# Substitutions in a minibinder against a DUF3168 domain-containing protein

The target was a DUF3168 domain-containing protein.

Target sequence: MQAAEKIYSLLSDLVDGRVYPLYVPETSETADSYIVYQIIHTEPDNTLDGVTGHEWVRAQIDIYHDNYDDMLALASRVVGRLDSITPSNYLGVQHHYDSGQYRAIIEYEFWQTYF

Starting binder sequence: NSARERRKRFMRRLLEELEEALREIERLFEENEGKLSEKELRLARVVYEFMRKGIEEFRRFVEESDDVSEAFLRYQNIMAHYFFLRAKLQ

The predicted pose of the binder on its target:
Amino acid sequence: MQAAEKIYSLLSDLVDGRVYPLYVPETSETADSYIVYQIIHTEPDNTLDGVTGHEWVRAQIDIYHDNYDDMLALASRVVGRLDSITPSNYLGVQHHYDSGQYRAIIEYEFWQTYF
Amino acid sequence: NSARERRKRFMRRLLEELEEALREIERLFEENEGKLSEKELRLARVVYEFMRKGIEEFRRFVEESDDVSEAFLRYQNIMAHYFFLRAKLQ
Repeated sequence: MQAAEKIYSLLSDLVDGRVYPLYVPETSETADSYIVYQIIHTEPDNTLDGVTGHEWVRAQIDIYHDNYDDMLALASRVVGRLDSITPSNYLGVQHHYDSGQYRAIIEYEFWQTYF
Repeated sequence: NSARERRKRFMRRLLEELEEALREIERLFEENEGKLSEKELRLARVVYEFMRKGIEEFRRFVEESDDVSEAFLRYQNIMAHYFFLRAKLQ
């Protein structure tokens, strides 16, 4: 299972399926919370003879909520779900507030086999 | 058989997988669009255009580059649209 599929499937029920790759489409409904994610880096495990199909994948997971405490709770649940991917590393979190919306920016990395 | 040629062959295989994934999404639209609300359908169509445009850009990238790391990055983010669409259209 690829990283993007894992991220979507692990997180979707936390926000009633409001997990969006890269962008929130203009047609999406307003909601109290949603998640946006992006693969921001891949480090393939290449050999002298070519691509092995193994890679480190780094993802950025953005969590949006209109309430600060609920944003923190959702971020904690997201980290807990992503931690089930092995091997993986939680790289950190940043918090922001802009225009009535609280945002947590989580970076996570996973080892995955592409084939 | 150079290392560059092997990298290009792998990247072309990634492109073939993306094109097959897009065809699957098109079939799911034909089979299931009547089950979706107008709002859900508009959302799915926007994401479909993101996927289609991404594949077109990836095709050009494969012709001009042999950067496997960048290819994997692009491939993964296009596949993210595929998984979103597959979930919404089933």

Nothing was measured in a lab: every structure and outcome here is a computer prediction.

## K88S

The binder's Lys88, late in helix 3, hydrogen-bonded to the backbone of the target's Gly17. The sequence containing K88S was predicted to bind more loosely and was dropped. The model could not place it reliably. Serine's short reach or weaker preference for helices may have contributed.

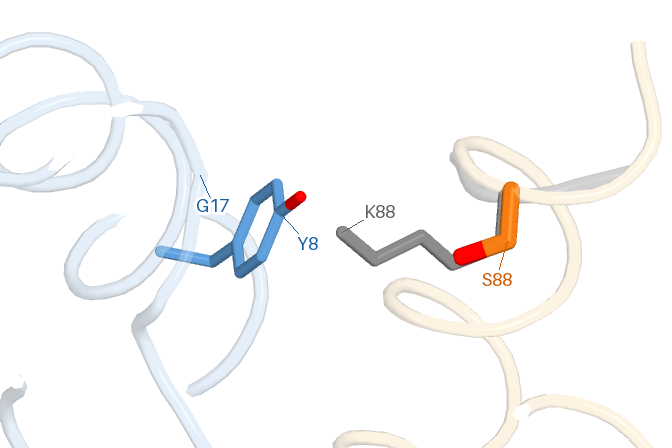
K88S near the target's Tyr8 and Gly17, with the old side chain gray, the new one orange and target residues blue. Here and below, any dashes link polar atoms that lie close in one sampled model; only those that persist from model to model count as bonds in the text.

## R6K + F10K + E17R

In binder helix 1, Arg6 grazed the target's Leu48 and Asp49, Phe10 packed against Val51 and Tyr114, and Glu17 hydrogen-bonded to Tyr114. This mutant was modelled as associating less readily than the starting design, which stayed. Its pose was uncertain. Putting a charge against a hydrophobic patch at position 10 was one plausible cost.

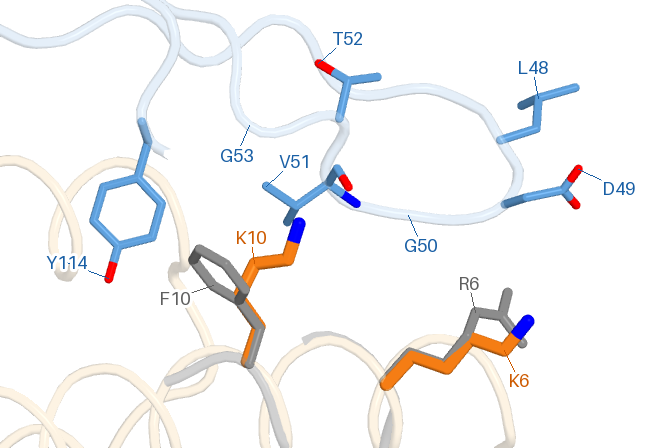
F10K and R6K, overlaid on the earlier pose, near the target's Leu48, Asp49, Val51 and Tyr114.

## L14F + F83M + F84M

The binder's Leu14 touched the target's Tyr114. In helix 3, Phe83 lay against the target's Gln2, Ala4 and Glu5, and Phe84 against Tyr20 and Pro21. With these substitutions, predicted binding weakened sharply, and they were discarded. No dependable pose emerged. Flexible methionines may have replaced the flat rings poorly, or Phe14 may have crowded its site.

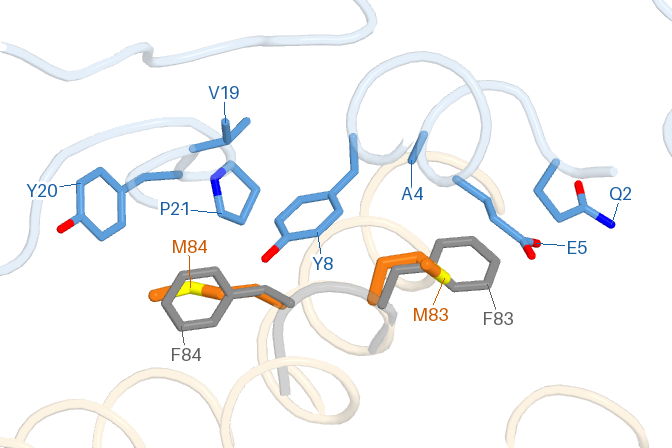
F84M and F83M near the target's Gln2, Ala4, Glu5, Tyr20 and Pro21.

## F50V + A87V + K88M

The binder's Phe50, in helix 2, rested on the target's Tyr23, Ala87 touched Tyr8, and Lys88 bonded to Gly17. This mutant was predicted to bind much like the starting design and was not kept. Both valines preserved their contacts, while Met88 had no lasting partner. Apparently neither the ring at 50 nor the Gly17 bond was indispensable.

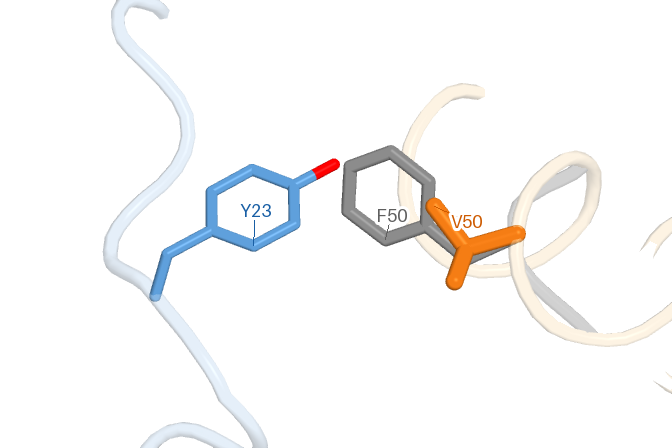
F50V beside the target's Tyr23.

## E17D + L73F + Y75M

The binder's Glu17 bonded to the target's Tyr114. In helix 3, Leu73 covered the target strand at Ile39, Ile40 and His41, while Tyr75 bonded to Gln2 and touched Tyr114. Once these substitutions were introduced, the design became a weaker binder in the model, so they were dropped. With no trustworthy pose, lost hydrogen bonds and extra bulk at 73 both remained possible causes.

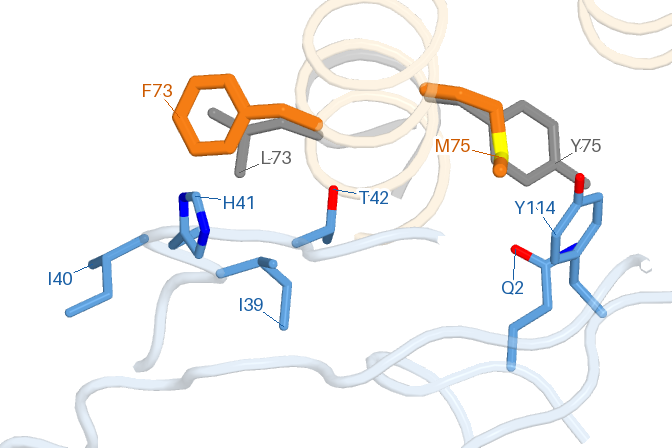
L73F and Y75M near the target's Gln2, Ile39 to Thr42, and Tyr114.

## R6L

The binder's Arg6 only brushed the target's Leu48 and Asp49. With R6L in the sequence, predicted affinity was essentially unchanged, and the starting design stayed. Leucine packed against Asp49, suggesting that this peripheral position did not need a positive charge.

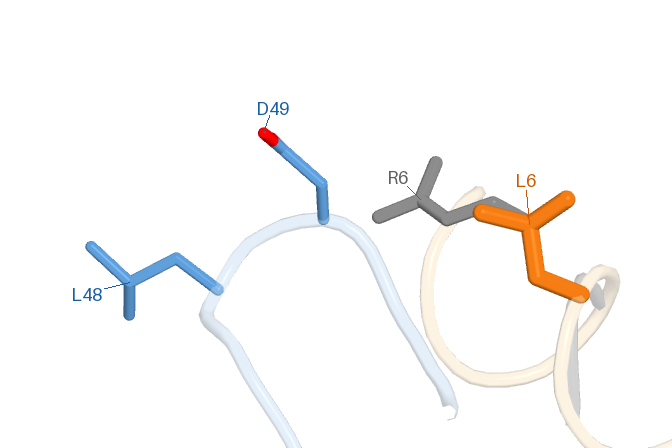
R6L beside the target's Leu48 and Asp49.

## L43I + F50L + M79I

In binder helix 2, Leu43 touched the target's Pro25 and Phe50 touched Tyr23; Met79, in helix 3, grazed Gln2. The sequence containing all three substitutions bound with about the same predicted tightness and was set aside. Leu50 still met Tyr23, and both isoleucines made only glancing contact. These sites seemed tolerant of hydrophobic swaps.

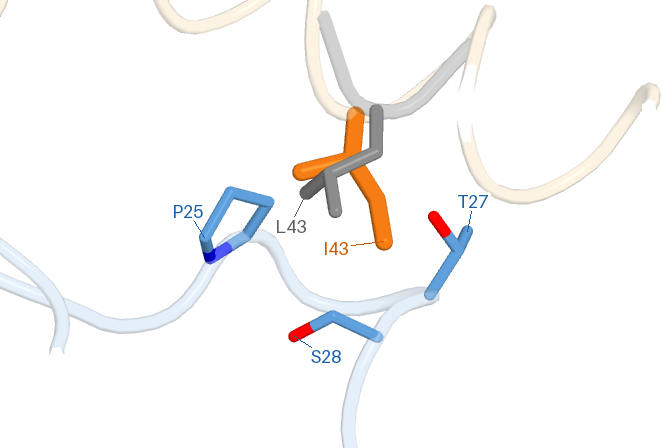
L43I near the target's Pro25, Thr27 and Ser28.

## R6Y + E17V + Y75M

The binder's Arg6 skimmed the target's Leu48 and Asp49, while Glu17 and Tyr75 hydrogen-bonded to Tyr114 and Gln2, respectively. This mutant was expected to associate less readily and was dropped. Its placement was unreliable. Changing Glu17 and Tyr75 together had now been unfavorable twice, though neither was tested alone.

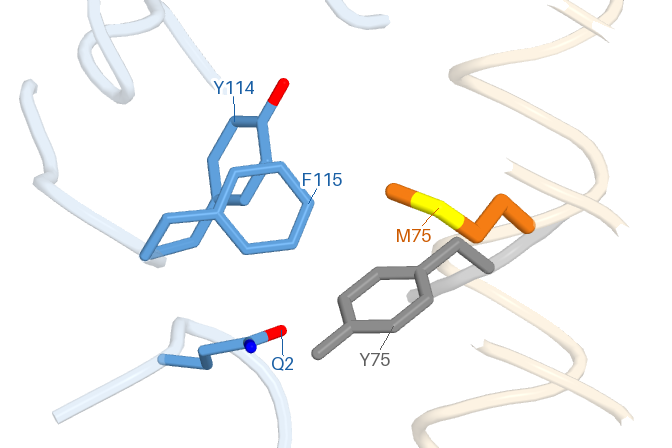
Y75M near the target's Gln2, Tyr114 and Phe115.

## V46Y + F50I + L73N

The binder's Val46 sat on the target's Pro25, Phe50 on Tyr23, and Leu73 on Ile39 through His41. With this trio, computed binding weakened greatly, and the starting design stayed. No convincing pose was found. Since position 50 had accepted other aliphatic residues, bulky Tyr46 or polar Asn73 seemed likelier causes.

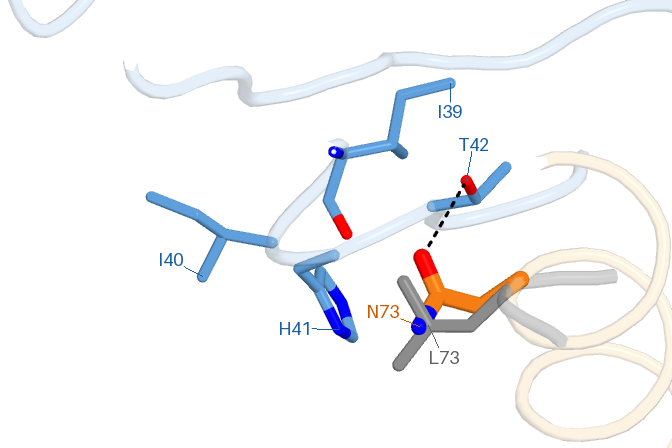
L73N against the target's Ile39, Ile40, His41 and Thr42.

## R6E + L73V + H81V

The binder's Arg6 lay loosely by the target's Leu48 and Asp49, Leu73 spanned Ile39 through His41, and His81, in helix 3, touched Pro21 and Leu22. This mutant was predicted to bind far more tightly and became the best design so far.

Glu6 had no stable contact, Val73 met the target's His41 and Thr42, and Val81 kept Pro21. Helix 1 also picked up the target's Phe115 while losing some packing on Tyr114. Smaller hydrophobic side chains may have let helix 3 sit more comfortably, but no substitution was isolated.

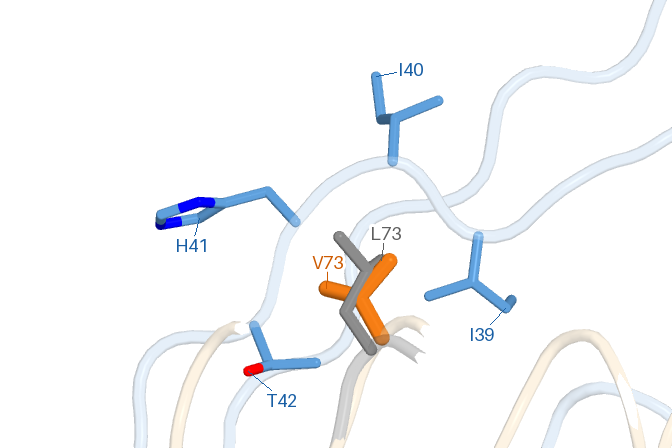
L73V against the target's Ile39, Ile40, His41 and Thr42.

## F72L + Q76G + V81Q

In binder helix 3, Phe72 contacted the target's Thr42, Pro44, Glu55 and Tyr114. Gln76 packed on Ile39 and Val57 and bonded to Glu55 and Tyr114, and Val81 touched Pro21. These substitutions made a much weaker binder in the model and were discarded. Leu72 and Gln81 retained most of the old contacts, but Gly76 hardly reached the target. Losing that central side chain was the likeliest cost.

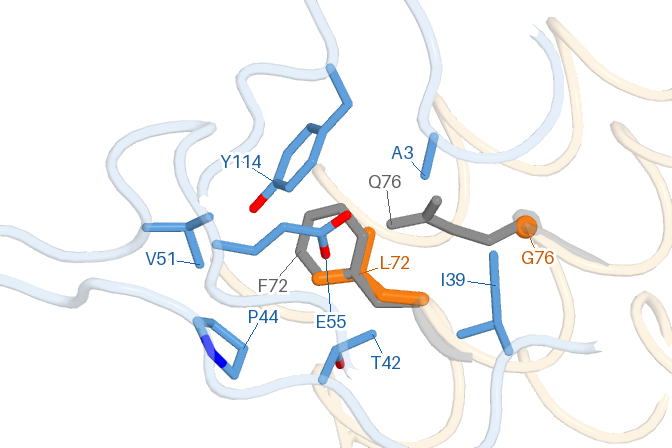
F72L and Q76G near the target's Ile39, Thr42, Pro44, Glu55 and Tyr114.

## V47Y

The binder's Val47, in helix 2, touched only the target's Pro25. With V47Y in the sequence, predicted affinity was higher, and this became the best design so far. Tyrosine packed against the target's Pro21, Tyr23 and Pro25 and hydrogen-bonded to the backbones of Pro21 and Tyr23. It probably suited this stretch because a ring packs well on proline, while a hydroxyl can satisfy exposed backbone groups.

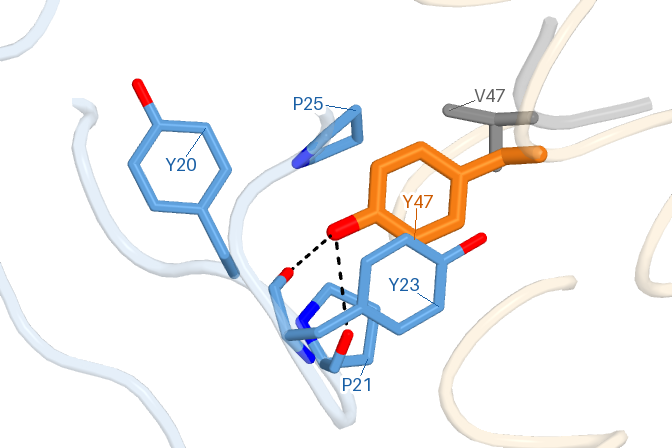
V47Y among the target's Tyr20, Pro21, Tyr23 and Pro25.

## V46R + F50I + F83Y

The binder's Val46 touched the target's Pro25, Phe50 touched Leu22 and Tyr23, and Phe83 touched Gln2, Ala4 and Glu5. The sequence containing these substitutions was predicted to bind more tightly, and all three were carried forward. Arg46 kept Pro25 and formed a salt bridge with the target's Glu26, Ile50 kept Tyr23, and Tyr83 hydrogen-bonded to Glu5. Adding polar partners for two glutamates while preserving packing may explain the gain.

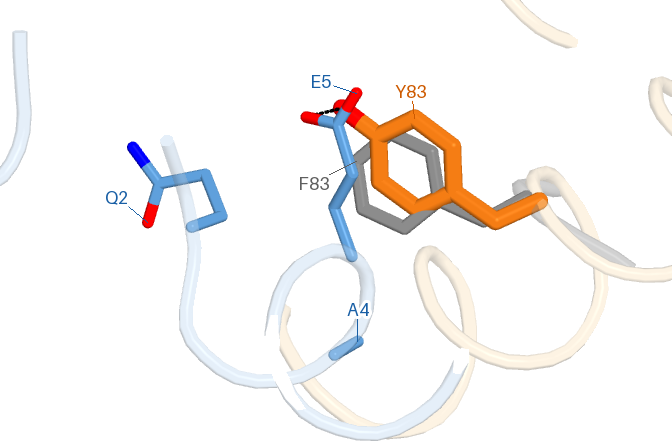
F83Y beside the target's Gln2, Ala4 and Glu5.

## G54L + S69A + Q76E

The binder's Gly54, in helix 2, had no regular contact. Ser69, at the start of helix 3, hydrogen-bonded to the target's Thr42 and touched Pro44, while Gln76 bonded to Gln2 and Glu55 and packed on Ile39. This mutant was modelled as associating about as readily as the best design so far, and was not kept.

Leu54 grazed the target's Leu22, and Ala69 retained the backbone bond to Thr42. Glu76 kept Ile39 and bonded to the target's Gln112, perhaps offsetting repulsion from nearby Glu55.

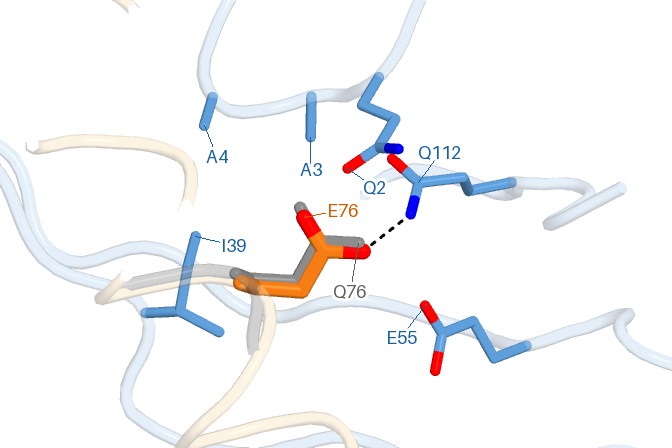
Q76E near the target's Gln2, Ile39, Glu55 and Gln112.

## S69A

The binder's Ser69 engaged the target's Thr42 through both side chain and backbone. With S69A alone, predicted binding held steady, and the best design so far stayed. Alanine preserved the backbone bond and the packing on the target's Pro44, so the hydroxyl appeared expendable.

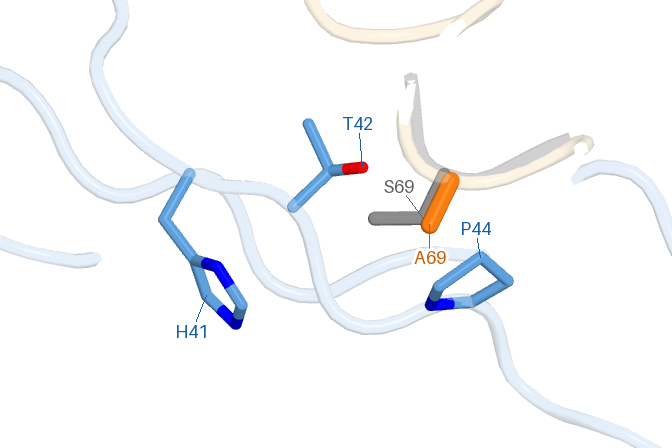
S69A beside the target's His41, Thr42 and Pro44.

## A3Y + R13Q + A87G

In binder helix 1, Ala3 had no consistent partner and Arg13 skimmed the target's Tyr114 and Phe115; Ala87, in helix 3, touched Tyr8. This mutant was predicted to bind much like the best design so far and was set aside. Tyr3 packed on the target's Leu48 and bonded to its backbone, Gln13 grazed Tyr114, and Gly87 lost Tyr8. These peripheral changes may have cancelled or mattered little.

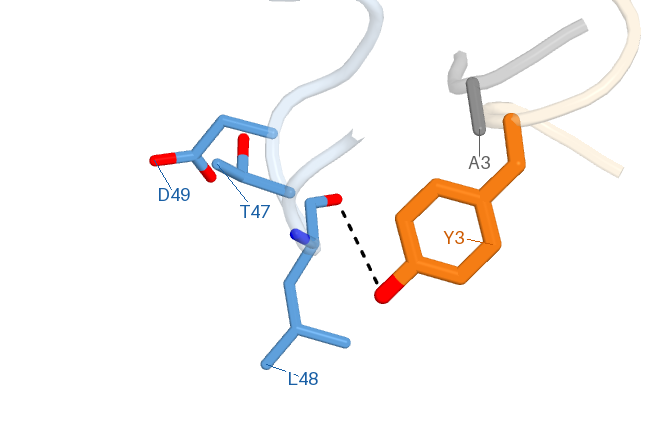
A3Y near the target's Thr47, Leu48 and Asp49.

## A3L + S69A + F72G

The binder's Ala3 made no steady contact, Ser69 bonded to the target's Thr42, and Phe72 packed against Thr42, Pro44, Glu55 and Tyr114. Once these substitutions were introduced, the design became a tighter binder in the model, and all were carried forward.

Leu3 brushed the target's Leu48 through Gly50, Ala69 kept its backbone bond, and Gly72 scarcely touched anything. The binder's Leu14 and Glu17 regained packing on the target's Phe115. S69A alone had been neutral, pointing toward the other two substitutions, but the contacts did not clearly explain the gain.

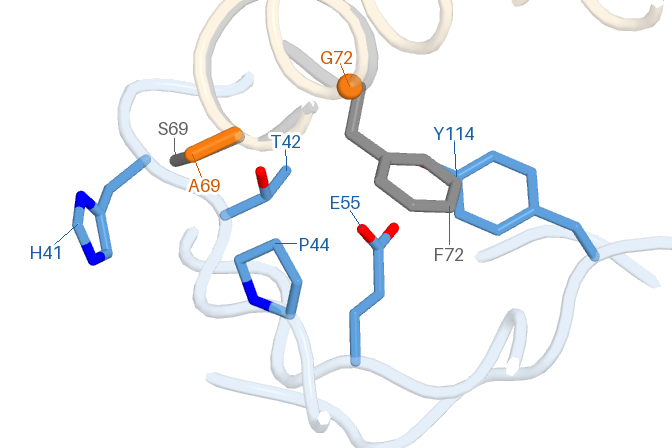
S69A and F72G near the target's Thr42, Pro44, Glu55 and Tyr114.

## Y47V + A69S + V73L

The binder's Tyr47 bonded to the target's Pro21 and Tyr23 backbones, Ala69 bonded to Thr42, and Val73 touched His41. With all three returned to their starting residues, predicted affinity was much lower, and the reversions were dropped. Val47 barely reached the target's Pro25, although Ser69 and Leu73 recovered their old contacts. Losing the tyrosine probably hurt, given its earlier benefit alone, and the bulkier Leu73 may have contributed.

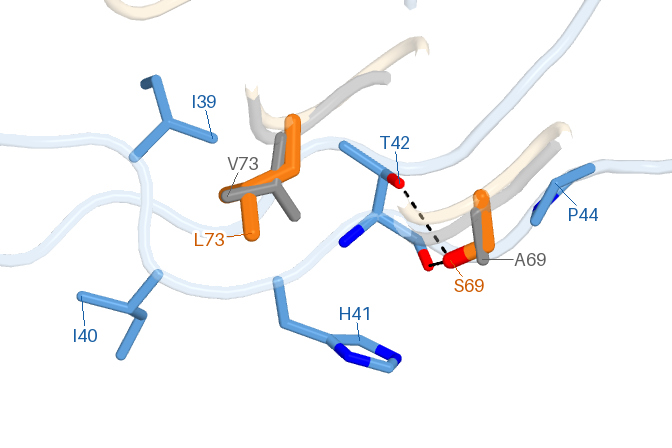
V73L and A69S along the target's Ile39 to Thr42 and Pro44.

## What this target wants from a binder

The best design overall carried A3L + R6E + V46R + V47Y + F50I + S69A + F72G + L73V + H81V + F83Y. It had a confidently modelled interface and far better predicted binding than the start.

Final binder sequence: NSLREERKRFMRRLLEELEEALREIERLFEENEGKLSEKELRLARRYYEIMRKGIEEFRRFVEESDDVAEAGVRYQNIMAVYYFLRAKLQ

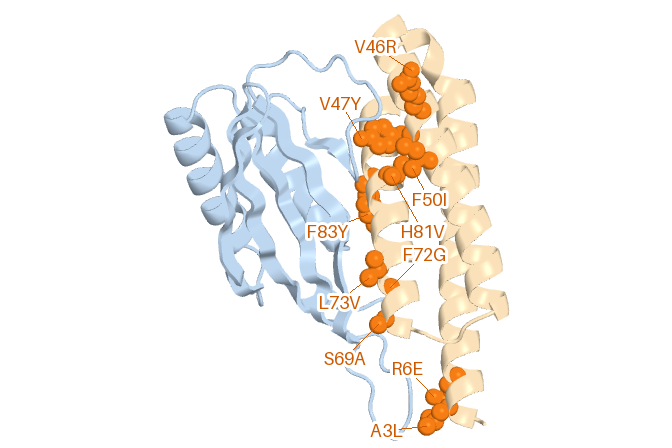
The final complex, with the target pale blue, the binder pale orange and side chains that differ from the start as orange spheres.

The predictions most clearly favored tyrosine at binder position 47, packing on the target's Pro21 and Pro25 while bonding to the nearby backbone. Beside it, position 50 accepted several hydrophobic residues against the target's Tyr23. Arginine at 46 belonged to a favorable combination, though its salt bridge was absent from the final model.

Along binder helix 3, the predictions favored small residues at 69, 72 and 73, facing the target's His41 to Pro44 stretch, and valine at 81 against Pro21. Gln76 and Asn77 supplied hydrogen bonds and packing around the target's Gln2 and Ile39. Aromatic rings at 83 and 84 covered the target's Ala4, Glu5, Tyr20 and Pro21, with Arg86 pairing with Glu5. On helix 1, hydrophobic Phe10 and Leu14 met the target's Tyr114 and Phe115.

The predictions disfavored serine at binder position 88. They also disfavored combinations that put lysine at 10, phenylalanine or asparagine at 73, glycine at 76 or methionines at 83 and 84, or that replaced Glu17 and Tyr75 together. Those warnings are less certain because the substitutions came in groups. Extra contacts alone, particularly at the edges, did not reliably improve predicted binding.